User: What surface of the target does this minibinder cover? The target is a DNA-formamidopyrimidine glycosylase family protein from Chitinophagaceae.

Target sequence: MPEGPSIIILKELLLPFKNRKVMAASGYAKIDIKNLLNKKITDIKSWGKHTLICFNGFTIRIHLMMFGSYRINEEKEKANPTLRLEFSKGERINFYTCAVKILEEPLDDI

Starting binder: DPILDAMTPEQHLALRFAVHFYFNDKLLVVDDQYYAAEDERARIPPGSKRARELEARMAVLYDQFKGLYDQDQSIVAKIRAAQDAKLAQ

In silico complex, binder last:
């Protein structure tokens, strides 16, 4: 159940990663994962059913679907993460069966 | 499976990601429909005719989601087993 209190709990669990730099990223998410390397998380927010991992100039929007899950500093056995973010000191965030999107700051219509 | 047996472990990994990629899009469509129905249901009196219709629709959508999820997991598990067998050689 990814909505309501579960989303607030996820935000709270991710707050310690604020101001931390992504040292490695992987997963099957439909995003340009290499662009996450060496980027610093500036904020963690929740918005309805979404968790937002904010960076300078873009935001990762995480939607846990009905069977979505996450692990912090541990891995789900025999599962490929939708998105895995690694940090210093062996710390990592793993998302499973989630929808992941990059939100970029709006540019004037071009 | 002779197709899977002919693949390298790198090809197995790429195929597992492609399968997840394909099913993730389909799962999201069903998930959006489910929570749209749940959002409407939350705004109306429980037990009303419309609430019962939405609950029935939600049950169908849950089954569709589970079906897609199970297919994704099953296919990926077969590919992973072939990959593991190849790596053990």
């Amino acid at each position: 159940m990814p909505e309501g209190p579960s989303i607030i709990i996820l935000k709270e669990l991710l707050l310690p990663f604020k101001n931390r730099k992504v040292m490695a990223a992987s997963g099957y998410a439909k995003i340009d994962i290499k662009n996450l390397l060496n980027k610093k998380i500036t904020d963690i927010k929740s918005w309805g059913k979404h968790t937002l991992i904010c960076f300078n100039g873009f935001t990762i929007r995480i939607h846990l679907m009905m069977f979505g899950s996450y692990r912090i500093n541990e891995e789900k056995e025999k599962a490929n993460p939708t998105l895995r973010l690694e940090f210093s000191k062996g710390e990592r965030i793993n998302f499973y069966t989630c929808a992941v999107k990059i939100l970029e700051e709006p540019l004037d219509d071009i | 499976d002779p197709i899977l047996d002919a693949m390298t472990p790198e090809q197995h990994l790429a195929l597992r990601f492609a399968v997840h990629f394909y099913f993730n899009d389909k799962l999201l469509v069903v998930d959006d429909q489910y929570y749209a129905a749940e959002d409407e249901r939350a705004r109306i009196p429980p037990g009303s005719k419309r609430a019962r219709e939405l609950e029935a629709r939600m049950a169908v959508l849950y089954d569709q989601f589970k079906g897609l999820y199970d297919q994704d997991q099953s296919i990926v598990a077969k590919i992973r087993a072939a990959q593991d067998a190849k790596l053990a050689q």

Reply: It covers several loops and the neighboring strands. Binder helix 2 runs from target Y28, K30 and N80 to target H63, and joins helix 3 around a hydrophobic loop, target M65, M66 and F67. All structures and outcomes here are computed, not measured. Residues are the binder's unless I label them as the target's.

User: What happens with L27P and D32A?

Reply: The mutant ranks far worse and cannot be placed reliably. L27 rests against target M65, while D32 only grazes target H63. Proline probably disrupts helix 2, though the two edits are not separated.

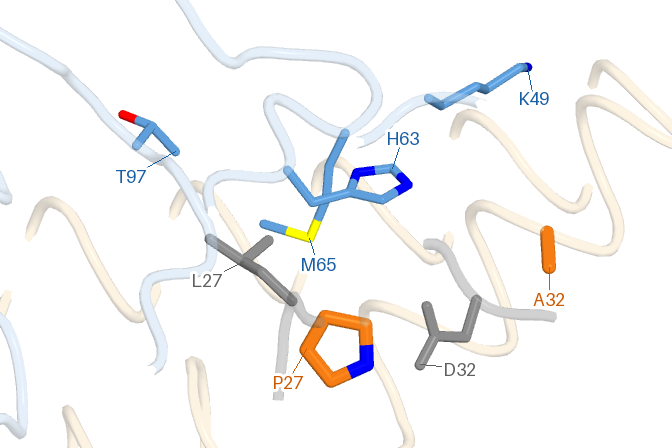
L27P and D32A near target H63 and M65, with old side chains gray, new ones orange and target residues blue. Each close-up shows one of several predicted models, with close polar atoms joined by dashes; the text counts only contacts that most of the models share.

User: And Y34I with F65L?

Reply: Predicted binding is greatly reduced. In helix 3, F65 spans target M65, M66 and F67, whereas leucine misses target M66. Position 34 also leaves that methionine, for target H63, and the binder shifts. Both rings may help seat it on the hydrophobic loop.

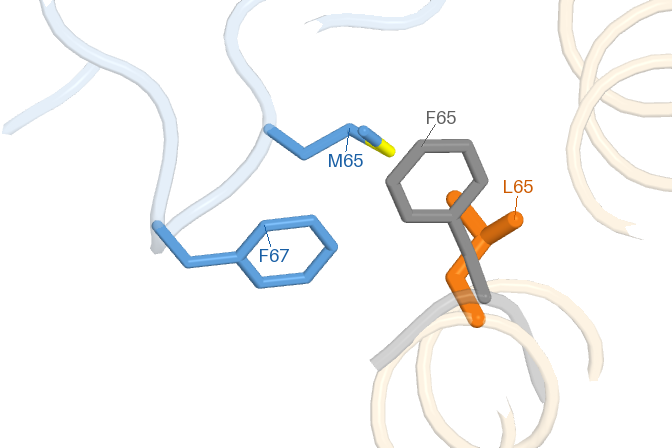
F65L beside target M65 and F67, with the old binder overlaid on the new pose.

User: What about F17H and H20P?

Reply: This pair ranks far worse, with no dependable pose. Both original rings lie against target Y28 and N80, and F17 also covers target G27. A more polar ring or a proline within the helix could each spoil that fit.

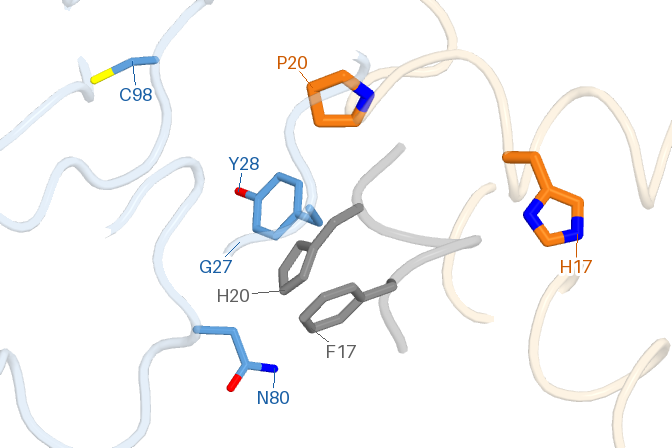
F17H and H20P near target G27, Y28 and N80.

User: How do D32Q and K66V fare?

Reply: Predicted binding is essentially unchanged, so the starting design stays. Q32 makes no lasting contact, and V66 touches target F67 as lysine does. Neither original charge seems essential.

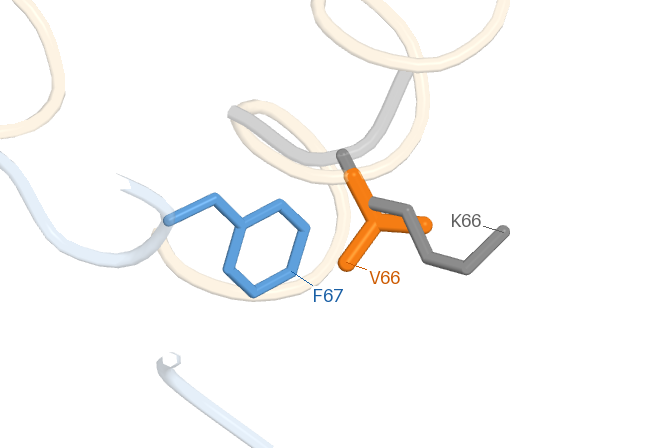
K66V beside target F67.

User: D31M together with F65V?

Reply: They are predicted to weaken binding sharply, and the pose becomes uncertain. D31 hydrogen-bonds to target H63 and the backbone of target M66, which methionine is poorly suited to do. Valine offers the hydrophobic loop much less surface than F65. Either loss could be responsible.

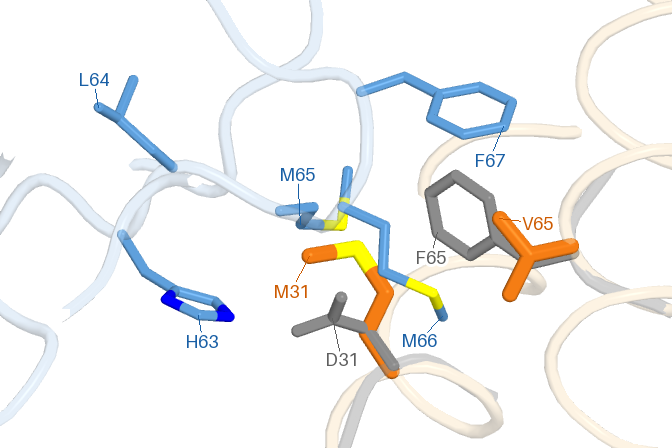
D31M and F65V near target H63, M65, M66 and F67, with the mutant overlaid on the earlier pose.

User: What do H20M and Y35N do?

Reply: The mutant ranks worse. M20 keeps histidine's neighbors, but position 35 trades contact with target M66 for a hydrogen bond to target K49. N24 and D31 lose their bonds to the backbone of target C98 and M66, respectively, which may outweigh the gain.

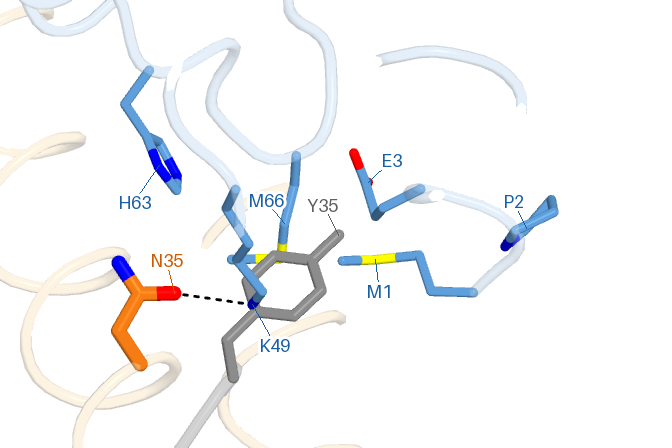
Y35N near target K49, H63 and M66.

User: And F21R with Y35L?

Reply: Predicted binding improves, making this the best design so far. Where F21 leans on target K30, arginine lies along target Y28 and hydrogen-bonds to its backbone. L35 meets target H63 instead of target M66, and D31 loses its backbone bond. The arginine's new bond is a plausible source of the gain, but it is not isolated.

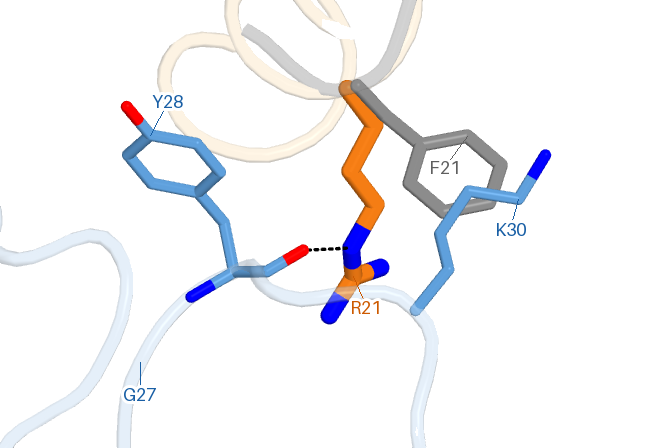
F21R near target G27, Y28 and K30.

User: From there, what about L27Q and Y69F?

Reply: They rank worse than the best design so far. Q27 still touches target M65, and F69 still touches target F67 and T97, so the contacts do not explain the drop.

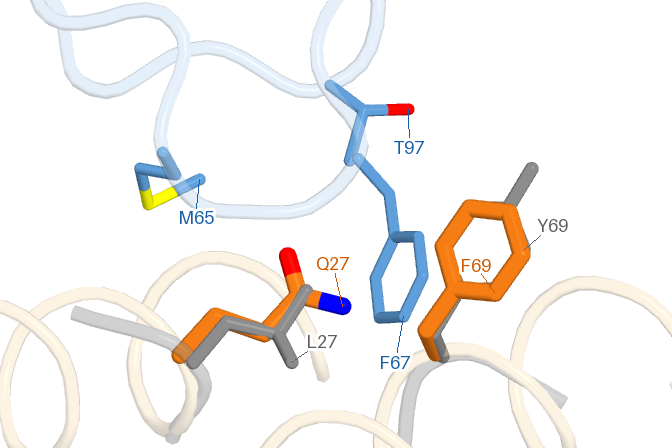
L27Q and Y69F near target M65, F67 and T97.

User: L27I with F65W?

Reply: Predicted binding falls steeply, leaving no trustworthy pose. Both positions normally meet target M65. The edits stay hydrophobic, so shape may be the issue: isoleucine branches close to the backbone, and tryptophan needs more room.

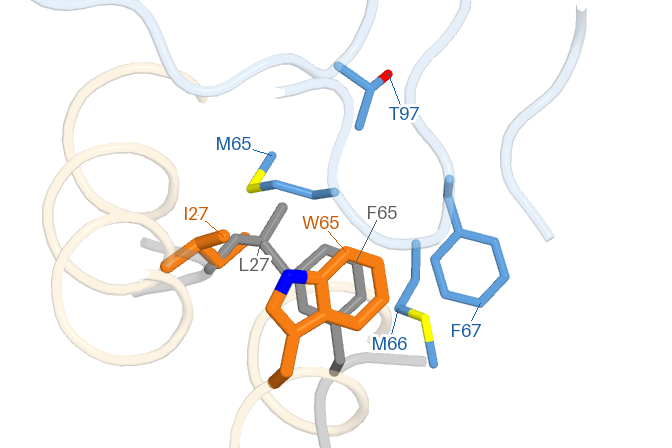
L27I and F65W near target M65, M66 and F67.

User: How about D25E and L35Y?

Reply: This mutant ranks better, and both edits carry forward alongside R21. The longer E25 keeps the salt bridge to target K30. The restored Y35 reaches target M1 and M66, while L28 regains target M65 and D31 recovers its backbone bond. That fuller fit may explain the gain, though either edit could contribute.

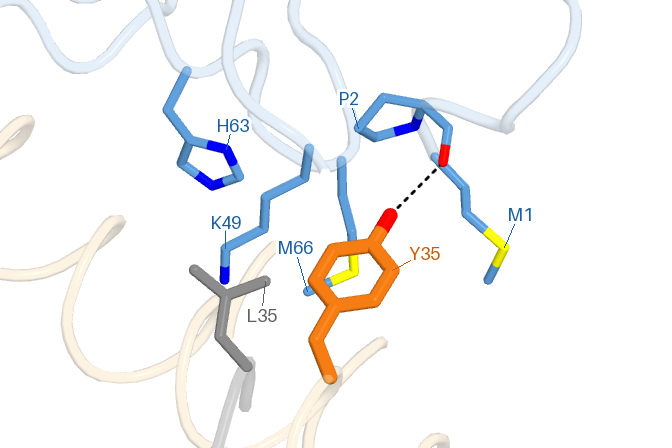
L35Y near target M1, H63 and M66.

User: What does I44V do?

Reply: It ranks about level and is not kept. Position 44 lies in a binder loop, where neither side chain stays in touch with the target.

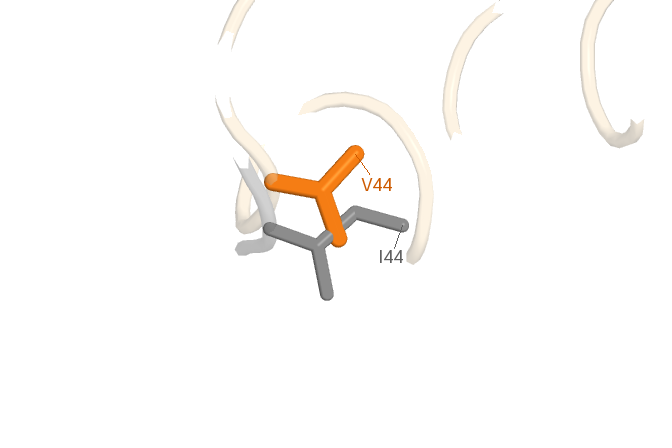
I44V, with no target residue close enough to draw.

User: And F17Y plus V76K?

Reply: The pair is predicted to weaken binding considerably. Y17 hydrogen-bonds to the backbone of target G27 but leaves target N80, and K76 in helix 3 moves in against target Y28. R21 loses its hold on that tyrosine, suggesting that the newcomers displace a useful contact.

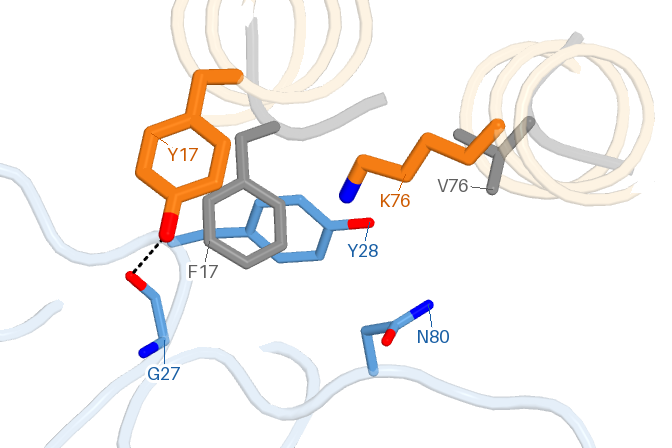
F17Y and V76K near target G27, Y28 and N80.

User: What about H20N alone?

Reply: Predicted binding hardly changes, and H20 stays. Like histidine, asparagine touches target Y28 and hydrogen-bonds to target N80, so a ring appears unnecessary here.

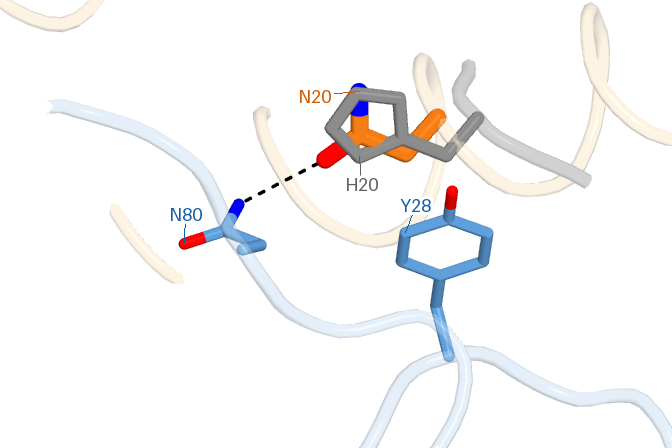
H20N beside target Y28 and N80.

User: D31F with Y35E?

Reply: That ranks worse. F31 fits against target H63, M65 and M66 but cannot make aspartate's hydrogen bonds. E35 gives up target M1 and M66, merely brushing target H50 and H63. Both losses may count.

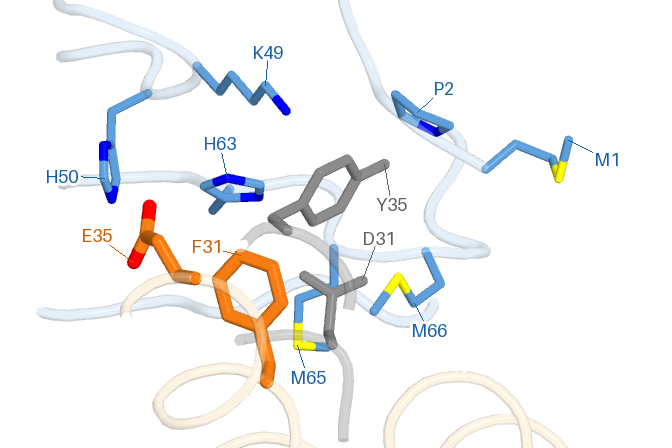
D31F and Y35E near target H63, M65 and M66.

User: How does R16M fare?

Reply: It is predicted to strengthen binding and becomes the best design so far. Arginine hydrogen-bonds to target N80, while methionine scarcely reaches it. The contacts offer no explanation; removing positive charge near a lysine-bearing surface is one possibility.

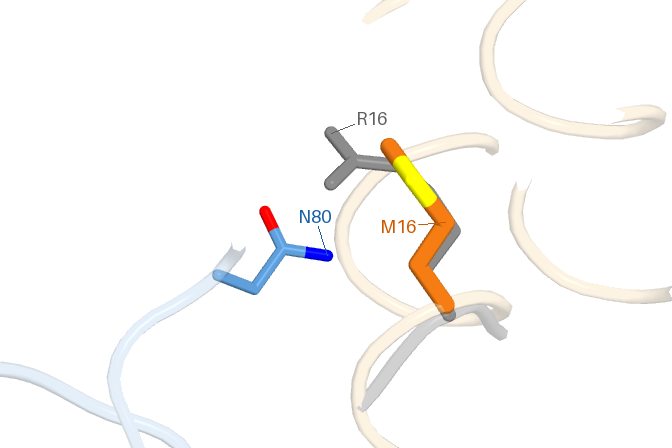
R16M beside target N80.

User: And E25K with D31S?

Reply: Predicted binding is much reduced. Reversing the charge at 25 removes the salt bridge to target K30, and S31 touches target M65 without either of aspartate's hydrogen bonds. Polar anchors disappear in both places, so neither edit can take sole blame.

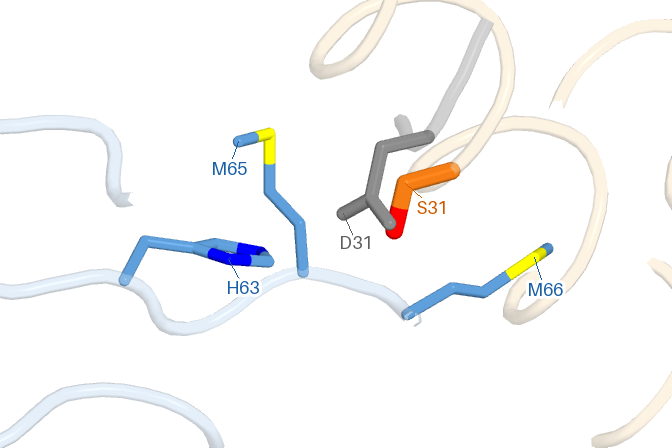
D31S near target H63, M65 and M66.

User: What about D31W by itself?

Reply: It ranks worse. Tryptophan contacts target H63 and M65, but the hydrogen bonds go, L28 leaves target M65 and Y35 leaves target M66. A new salt bridge from E38 to target K49 does not compensate. Together with the other replacements, this suggests that aspartate's bonding matters more than bulk.

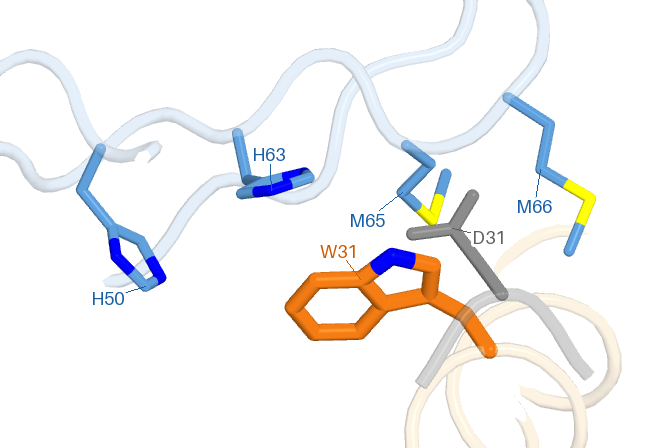
D31W near target H63, M65 and M66.

User: And Y62D?

Reply: The mutant ranks far worse, and its placement is unresolved. Y62 in helix 3 sits against target F67, so the likely cause is replacing an aromatic partner with a short, charged side chain beside a hydrophobic ring.

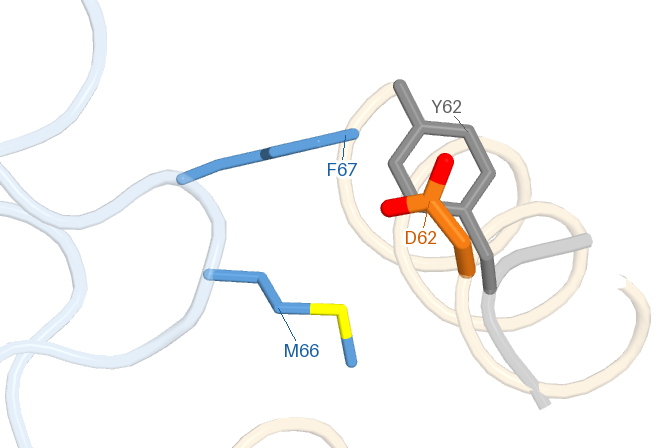
Y62D near target M66 and F67, with the mutant overlaid on the earlier pose.

User: Which design comes out best overall?

Reply: The one carrying R16M, F21R and D25E. It ranks far better than the start, and its interface is predicted with confidence.

Final binder: DPILDAMTPEQHLALMFAVHRYFNEKLLVVDDQYYAAEDERARIPPGSKRARELEARMAVLYDQFKGLYDQDQSIVAKIRAAQDAKLAQ

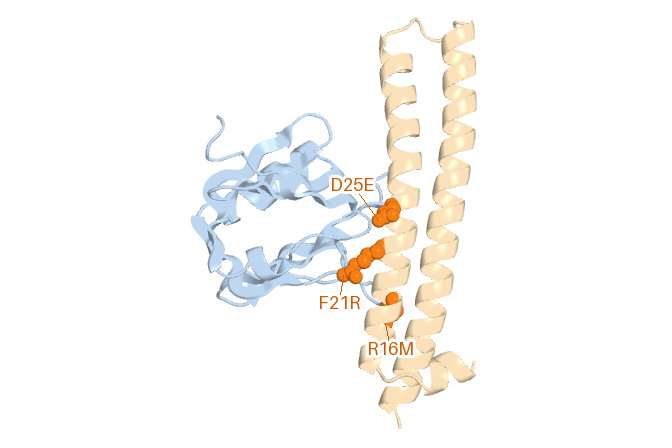
The final complex, with the target pale blue, the binder pale orange and side chains that differ from the start as orange spheres.

User: So what does this target want from a binder?

Reply: The predictions favor hydrophobic side chains around target M65, M66 and F67: leucines at 27 and 28, and aromatics at 34, 35, 62, 65 and 69. Beside them, aspartate at 31 supplies hydrogen bonds to target H63 and the backbone of target M66.

Around target Y28, they favor F17, arginine at 21, and histidine or asparagine at 20, with N24 bonding to the backbone of target C98. An acid at 25 pairs with target K30, and methionine ranks above arginine at 16. Positions 32, 44 and 66 appear more tolerant.

They disfavor replacing D31 or putting an acid at 62. On the weaker evidence of paired edits, they also disfavor proline within helix 2, resizing F65, reversing the charge at 25 and crowding R21 away from target Y28.